Nanobody design against a methylated-DNA-[protein]-cysteine S-methyltransferase DNA binding domain

The target is a methylated-DNA-[protein]-cysteine S-methyltransferase DNA binding domain-containing protein from Eubacteriales: MEKEYSQLTIDILSAIRRVPSGKVASYGAVAAAAGHPRGARMVVRVLHSLSKKEGLPWYRIVNVKGEIVLSGSGEMEQILLLKKEGVRFVSENRVEKSYFYDFK

The starting nanobody, numbered sequentially along its chain, was: QVQLQESGGGLVQAGGSLRLSCAASGITISDYAAAWYRQTPGKQRERIAIILRSGTTMYVDSVKGRFTISRDDAKNTMYLQMNSLIPEDTAVYYCNLSGDFFGYSEEFWGRGTQVTVSS

Co-folded model of the target and the binder:
Amino acid sequence: MEKEYSQLTIDILSAIRRVPSGKVASYGAVAAAAGHPRGARMVVRVLHSLSKKEGLPWYRIVNVKGEIVLSGSGEMEQILLLKKEGVRFVSENRVEKSYFYDFK
Amino acid sequence: QVQLQESGGGLVQAGGSLRLSCAASGITISDYAAAWYRQTPGKQRERIAIILRSGTTMYVDSVKGRFTISRDDAKNTMYLQMNSLIPEDTAVYYCNLSGDFFGYSEEFWGRGTQVTVSS
């Protein structure tokens, strides 16, 4: 009852959860995998509002360039969590492209 | 109204220890990343220790092994245990809370507490 989400939200949650440890996905790829290819902004909203409540692997989501878009402490936490999973960076905040998950 | 109040600063002899506290009111400290900064006159404020919401801690090299950041959620307070103090640790110490999470950004500062380490 307390988790009465729209179908869009349910699809986005499912797509985020499909990204395995040691891989990343873009906001747009998550949206497309959720069946809503124009829904990247909704992915951001789901991550913001539901990551803690739903225990999401929020740190696995980056932009299409592999960049972390968070700043400050959020950027630091995301970098550390990704490095803990063996993800390598090509610069301070940009993940190597080889780590992108293919939703196929 | 959000308030961060540092305490525990003062004068200490080199080799000594101090424990700084940052009590928060009007805000839940565990919802944020909590950090200690320090500043000497004429220099930029430097973050020296941070504890992330996950509990992961990080330190700058100059304090690593000597300083320990911690958080007591029941008391809504974070701490900095400072051991093996040296004169170079003399500074005003500030507590900081920051939240930066997918379009959500907030930052709060305490007023600072002076730490003076004499040789």

All structures and binding effects described here were computed, and none was measured.

The first variant, Leu52→Phe + Arg53→Trp + Gly99→Ser, increased predicted affinity. In the binder's CDR2, Leu52 had rested against target Glu77, while Phe52 also covered Ser73, Met76 and Leu80. Trp53 traded arginine's salt bridge to Glu77 for packing against target Lys52 and Trp58, and binder Ser54 gained a hydrogen bond to Glu77. Ser99, in CDR3, only grazed the target. Broader aromatic coverage probably helped, and this design became the template, the best so far and the basis for further replacements.

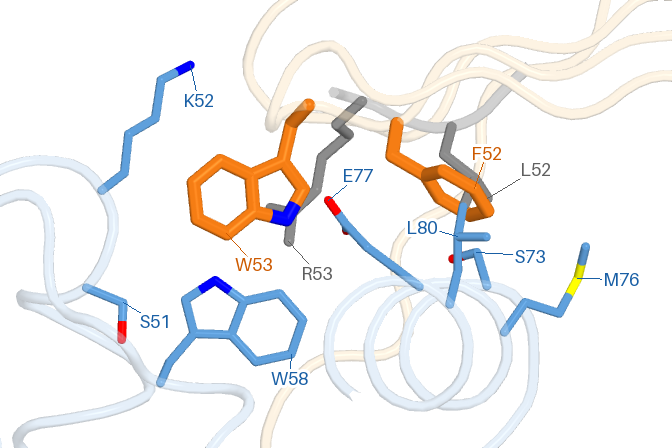
Leu52→Phe + Arg53→Trp near target Lys52, Trp58, Met76, Glu77 and Leu80, with old side chains in gray, new ones in orange and target residues in blue. In every panel, a dashed line is a polar contact in that particular model; the text follows the consensus of the predictions, so the two can differ.

With Ser99→Lys + Phe102→Tyr, both in CDR3, the modelled interaction got stronger. Phe102 had sat among target Tyr27, Leu47, His48, Trp58 and Leu70. Tyrosine kept most of that packing, exchanged Trp58 for Val44, and hydrogen-bonded to Tyr27 and, through its backbone, to His48. Lys99 stayed peripheral, so the likelier contributor was a ring that could both fill a hydrophobic site and offer a hydroxyl. Both replacements were kept.

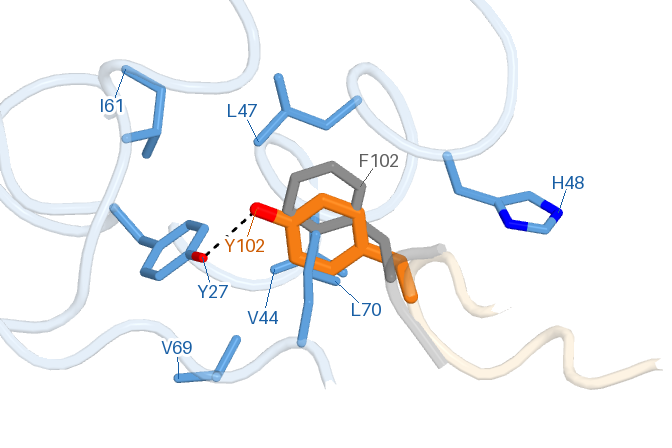
Phe102→Tyr among target Tyr27, Val44, Leu47, His48 and Leu70.

Ser54→Asp + Ser98→Asp sharply decreased predicted affinity. Where Ser54 had hydrogen-bonded to target Glu77, aspartate put one negative charge beside another. In CDR3, Asp98 formed hydrogen bonds to target Ser73, which Ser98 had only brushed, but binder Asp100 lost its own bonds to that residue. Repulsion and competition for Ser73 may both have contributed. The template stayed as it was.

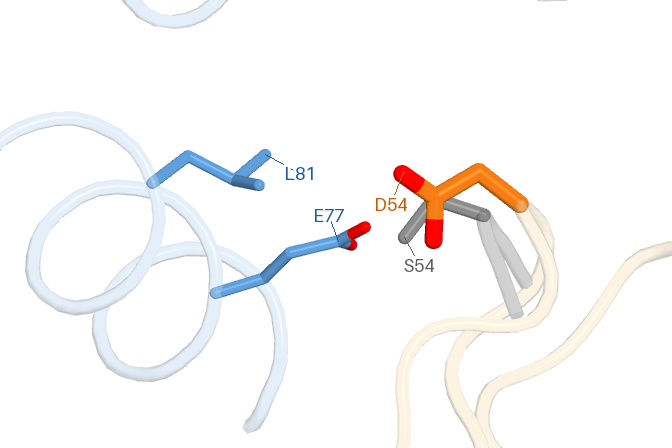
Ser54→Asp beside target Glu77 and Leu81.

Asp100→Phe + Tyr102→Ile underperformed by a wide margin in silico and was dropped. Phe100 still lay along target Ser71, Gly72 and Ser73, but its ring could not reproduce aspartate's hydrogen bonds. Ile102 reached target Tyr27, Val44 and Val69 while losing Leu47, His48, Leu70 and tyrosine's hydrogen bonds. Binder Phe101 also came away from target Ser51 and Trp58. Hydrophobicity alone appeared a poor substitute for shape and polar pairing.

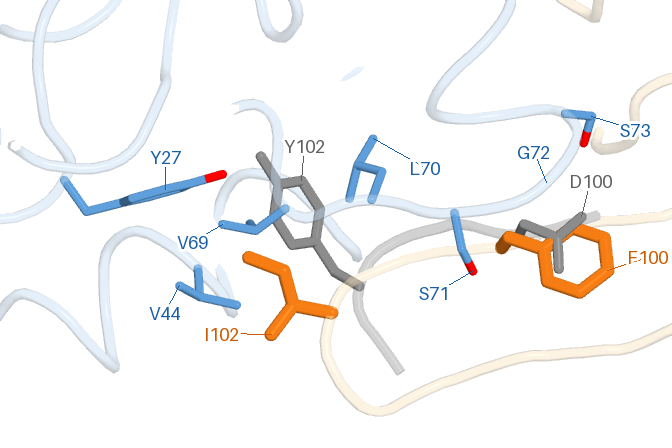
Asp100→Phe + Tyr102→Ile with target Tyr27, Val44, Val69 and Ser71 to Ser73.

Ser54→Lys + Thr57→Phe + Phe101→Tyr was predicted to be very harmful. Lys54 lay against target Trp58 and Leu81 and bonded to Glu77 only through its backbone, with no salt bridge. Phe57 found no stable partner, where threonine had grazed target Leu80. Tyr101 kept target Trp58 but left His48, Ser51 and Leu70 for Gly74 and a hydrogen bond to Glu77, and binder Tyr102 lost its bond to target Tyr27. The added hydroxyl may have drawn the ring out of position. None of these was kept.

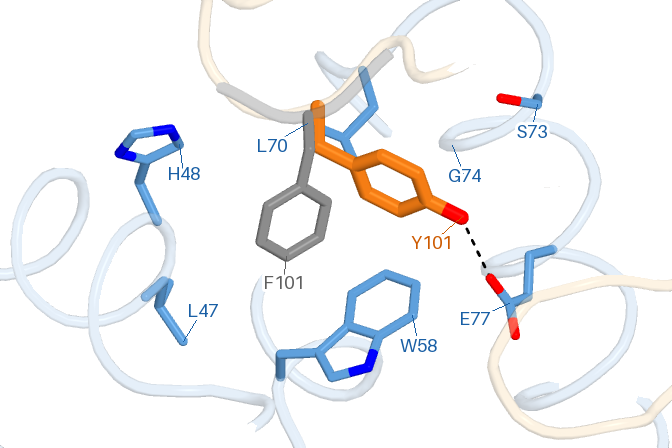
Phe101→Tyr near target His48, Trp58, Leu70, Gly74 and Glu77.

Predicted affinity fell steeply with Phe52→Leu + Ser98→Pro, and the template was retained. The variant could not be placed reliably on the target, so its contacts are unknown. Leucine had been compatible with a modelled complex in the starting design, which casts suspicion on proline restricting the CDR3 backbone, although the loss of Phe52's broad packing could also have mattered.

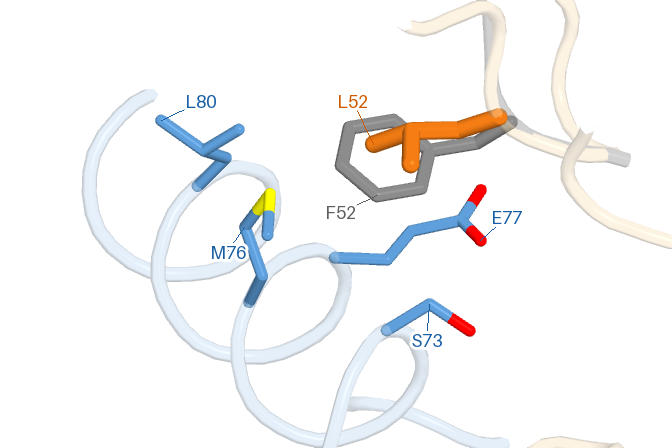
Phe52→Leu with target Ser73, Met76, Glu77 and Leu80.

Phe52→His + Asp100→Ser + Tyr102→Met made the modelled interaction far weaker and was discarded. Again, no trustworthy binding geometry emerged. The variant had altered the ring covering target Met76 and Leu80, the side chain bonded to Ser73, and the ring beside Tyr27 all at once, so their effects could not be separated.

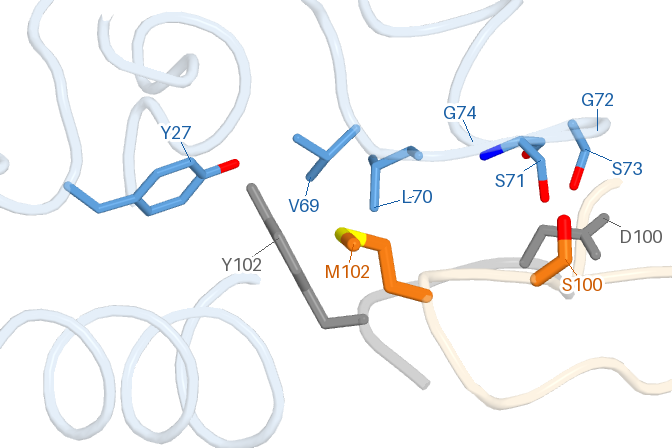
Asp100→Ser + Tyr102→Met laid onto the template's pose, near target Tyr27, Leu70 and Ser71 to Gly74.

Thr56→Ala + Met58→Leu, both in CDR2, outperformed the template in silico and was carried forward. Thr56 had packed against target Leu80, whereas alanine only skimmed Leu80, Leu81 and Lys84. Leu58 kept methionine's contact with Leu80 but gave up Met76. Smaller or less flexible side chains may have settled more easily against this helix, but the contacts did not explain the gain.

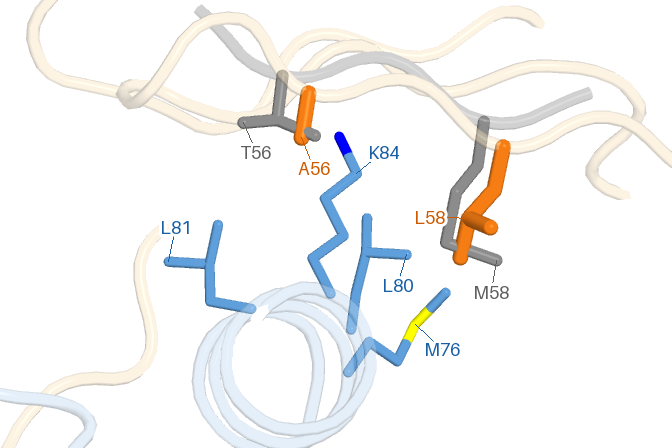
Thr56→Ala + Met58→Leu beside target Met76, Leu80, Leu81 and Lys84.

Asp100→Gln + Tyr104→Ile was predicted to be helpful. Like aspartate, Gln100 lay against target Ser71 and Gly72 and hydrogen-bonded to the backbone and side chain of Ser73. Ile104, further along CDR3, took over tyrosine's packing on target His48. The preserved contacts left the gain unexplained, but suggested that position 100 did not need a charge, nor position 104 a ring. This became the template.

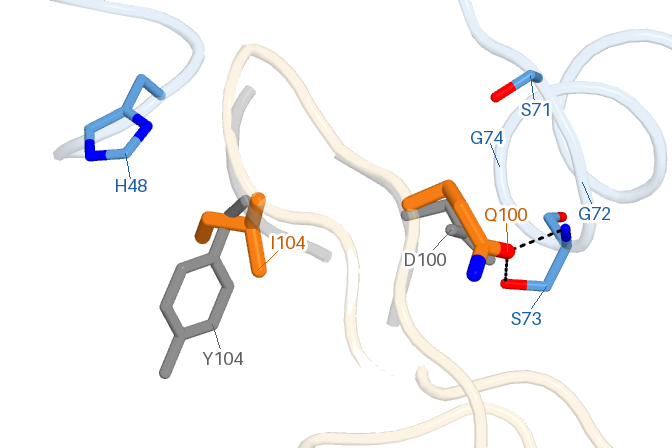
Asp100→Gln + Tyr104→Ile with target His48 and Ser71 to Gly74.

The modelled interaction weakened greatly with Asp31→Gln + Ser54→Asn + Lys99→Thr. In CDR1, neutral Gln31 replaced a salt bridge to target Lys52 with a backbone hydrogen bond, and binder Ser30 lost its own backbone bond to that lysine. Asn54 still bonded to target Glu77 but lacked serine's additional backbone bond, while Thr99 was as peripheral as lysine had been. The missing charge pair and looser hold on Glu77 were plausible causes. The template did not change.

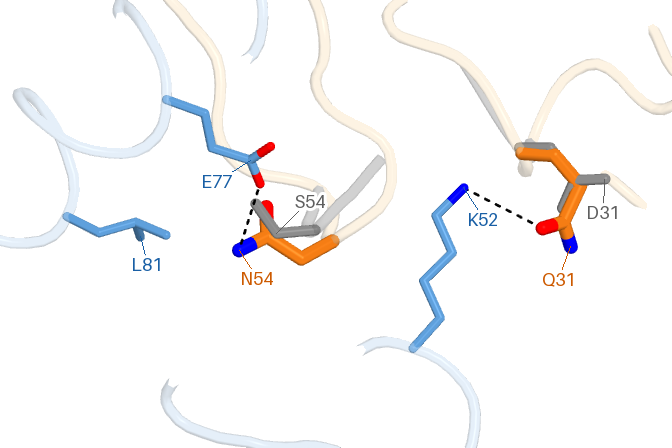
Asp31→Gln + Ser54→Asn near target Lys52, Glu77 and Leu81.

Leu58→Phe + Ser98→Lys decreased predicted affinity and was set aside. Phe58 contacted target Met76 in place of Leu80. Ser98 was hydrogen-bonded to target Ser73 in this template, and lysine merely leaned against it. Binder Gln100 shifted too, gaining bonds through its backbone but losing its packing on target Ser71 and its bond to the Ser73 side chain. Extra bulk at position 98 may have disturbed this close polar fit.

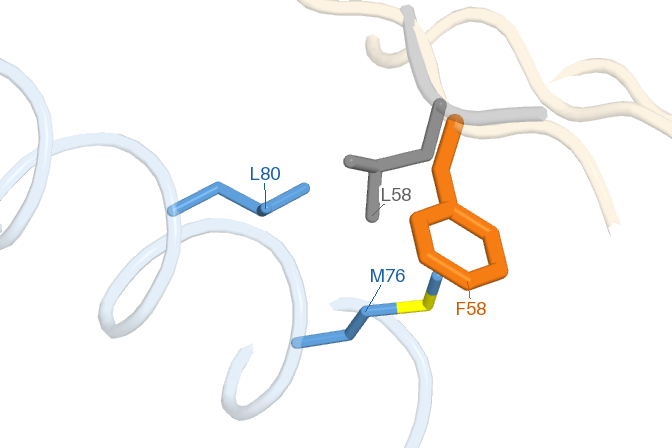
Leu58→Phe beside target Met76 and Leu80.

Phe52→His + Tyr102→Arg underperformed badly in silico and was not adopted. No dependable pose was found from which to read contacts. On chemical grounds, histidine offered a smaller, more polar ring to target Met76 and Leu80, and arginine brought a charge to the largely hydrophobic site around Val44, Leu47 and Leu70. Either could have been costly.

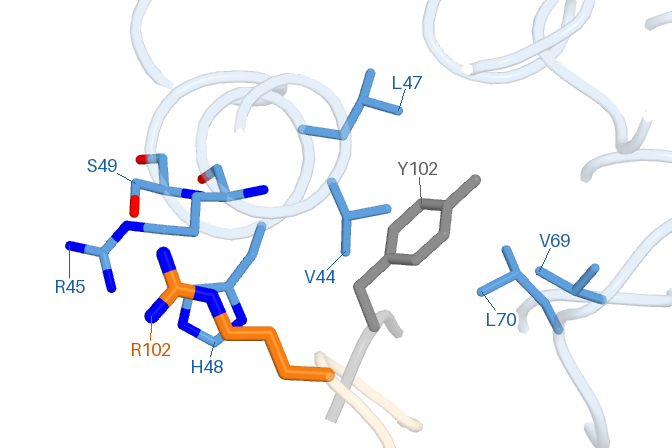
Tyr102→Arg laid onto the template's pose, near target Val44, Arg45, Leu47, His48 and Leu70.

Ile50→Thr + Ser98→Tyr brought a large drop in predicted affinity, leaving the template in place. In CDR2, the shorter, more polar Thr50 lost isoleucine's contact with target Met76. Tyr98 packed against target Gly72 and Ser73 without serine's hydrogen bond, and binder Gln100 exchanged its side-chain bonds to Ser73 for bonds involving Ser71 and its own backbone. As with lysine, a large residue at 98 seemed to displace its neighbour, though the uncovered Met76 may have shared the blame.

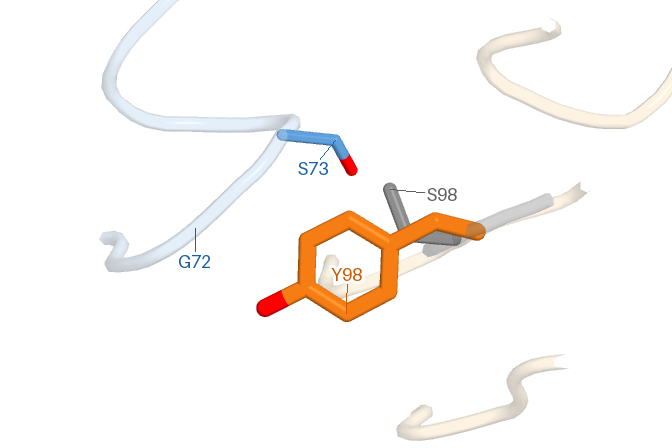
Ser98→Tyr against target Gly72 and Ser73.

Gln100→Asn + Ser105→Asn strengthened the modelled interaction, and both replacements entered the template. Asn100 preserved glutamine's packing on target Ser71 and Gly72 and its hydrogen bonds to Ser73. In CDR3, Asn105 lightly touched target Ser71, where serine had made no lasting contact. A shorter amide might hold the same bonds at a smaller cost in flexibility, but the contacts changed too little to settle the cause.

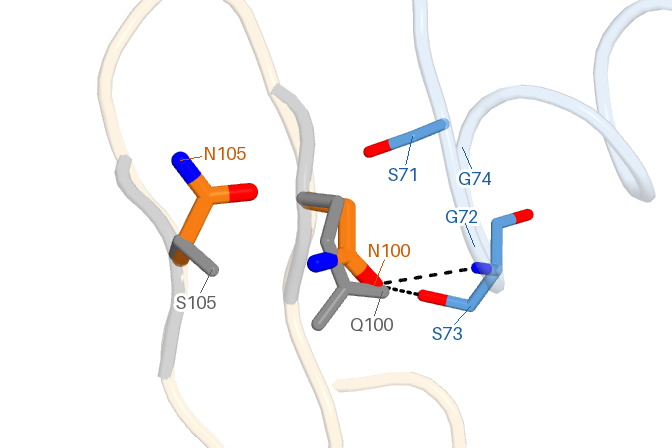
Gln100→Asn + Ser105→Asn along target Ser71 to Gly74.

Phe52→Leu + Tyr102→Phe + Ile104→Pro was predicted to be harmful and was not kept. Leu52 held on to target Ser73 and Glu77 but no longer reached Met76 or Leu80. Phe102 occupied much the same site as tyrosine without its hydrogen bonds, and Pro104 lost contact with target His48. Binder Phe101 also left target Leu70. Each replacement gave something up, so the decline may have been cumulative.

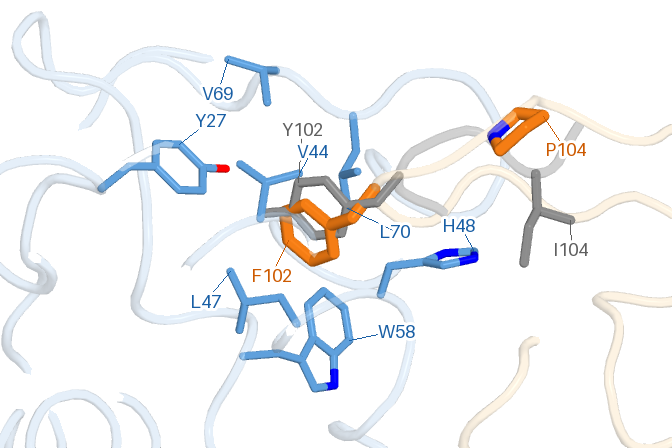
Tyr102→Phe + Ile104→Pro near target Tyr27, Leu47, His48, Trp58 and Leu70.

With Asp31→Asn + Tyr102→Lys, predicted affinity decreased severely, and the template stood. Asn31 was similar in size to aspartate but uncharged, and the salt bridge to target Lys52 dwindled to a glancing contact. Lys102 packed only against target Val44 and Val69. As had happened with Ile102, binder Phe101 lost target Ser51 and Trp58, suggesting that an aromatic ring at 102 also helped seat its neighbour.

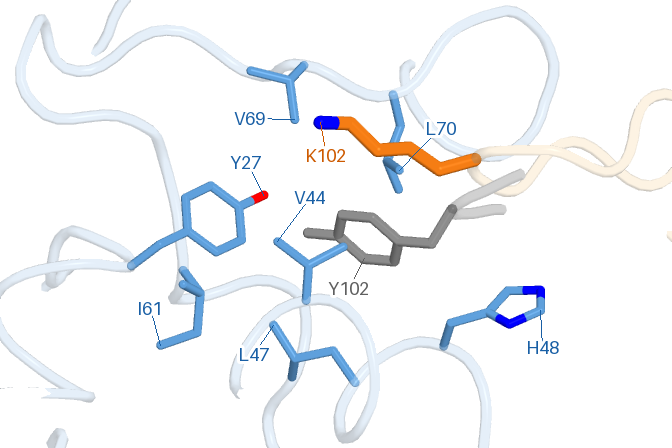
Tyr102→Lys among target Tyr27, Val44, Leu47, His48, Val69 and Leu70.

Asn100→Ser + Tyr102→Phe left the modelled interaction much weaker and was rejected. Ser100 bonded to target Ser71 and, backbone to backbone, to Gly74, but lost asparagine's packing and its bonds to Ser73. Phe102 kept most of tyrosine's contacts, apart from target Val44 and the hydrogen bond to Tyr27. The earlier return to Phe102 had cost less, hinting that serine was too short for position 100, though neither replacement was tested alone.

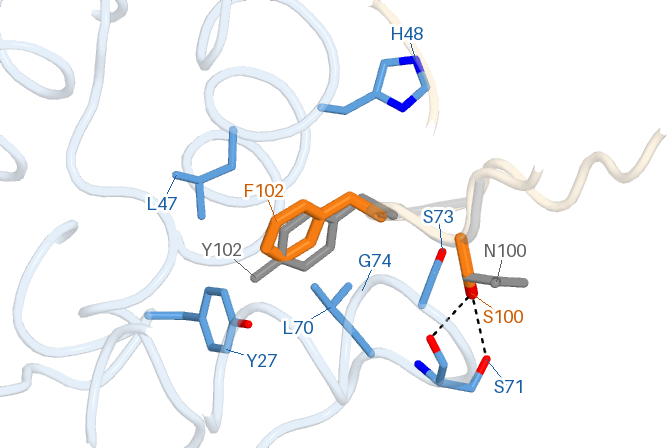
Asn100→Ser + Tyr102→Phe with target Tyr27, His48, Leu70, Ser71 and Ser73.

The best design overall was the template produced by Gln100→Asn + Ser105→Asn. It far outperformed the starting nanobody in silico and had a confidently predicted interface. It carried Phe52, Trp53, Ala56, Leu58, Lys99, Asn100, Tyr102, Ile104 and Asn105 as its replacements.

Its sequence was: QVQLQESGGGLVQAGGSLRLSCAASGITISDYAAAWYRQTPGKQRERIAIIFWSGATLYVDSVKGRFTISRDDAKNTMYLQMNSLIPEDTAVYYCNLSKNFYGINEEFWGRGTQVTVSS

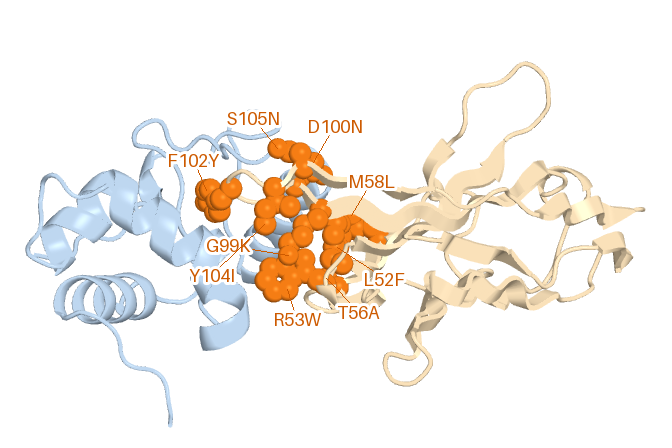
The final complex, with the target in pale blue, the binder in pale orange and side chains that differ from the start as orange spheres.

Because replacements came in groups, the preferences at single positions remain inferences. In CDR3, the predictions favored tyrosine at 102, filling the target site lined by Tyr27, Val44, Leu47, His48 and Leu70 while hydrogen-bonding to Tyr27. Beside it they favored Phe101 against target His48, Ser51, Trp58 and Leu70, and Ile104 against His48. The target's Ser71 to Ser73 stretch suited polar partners, with a small serine at binder position 98 and an amide, asparagine in the best design, at 100.

In CDR2, the predictions favored hydrophobic cover for target Met76 and Leu80 from Ile50, Phe52 and Leu58, with framework Arg47 also resting on Met76. They favored Trp53 against target Lys52 and Trp58, Ser54 bonded to target Glu77, and a negative charge at CDR1 position 31 to pair with Lys52. The choices to avoid, judging by the variants that fared worse in silico, were a non-aromatic residue at 102, bulk, charge or proline at 98, phenylalanine or serine at 100, tyrosine at 101, a smaller side chain at 52, a neutral residue at 31, and an acid facing Glu77.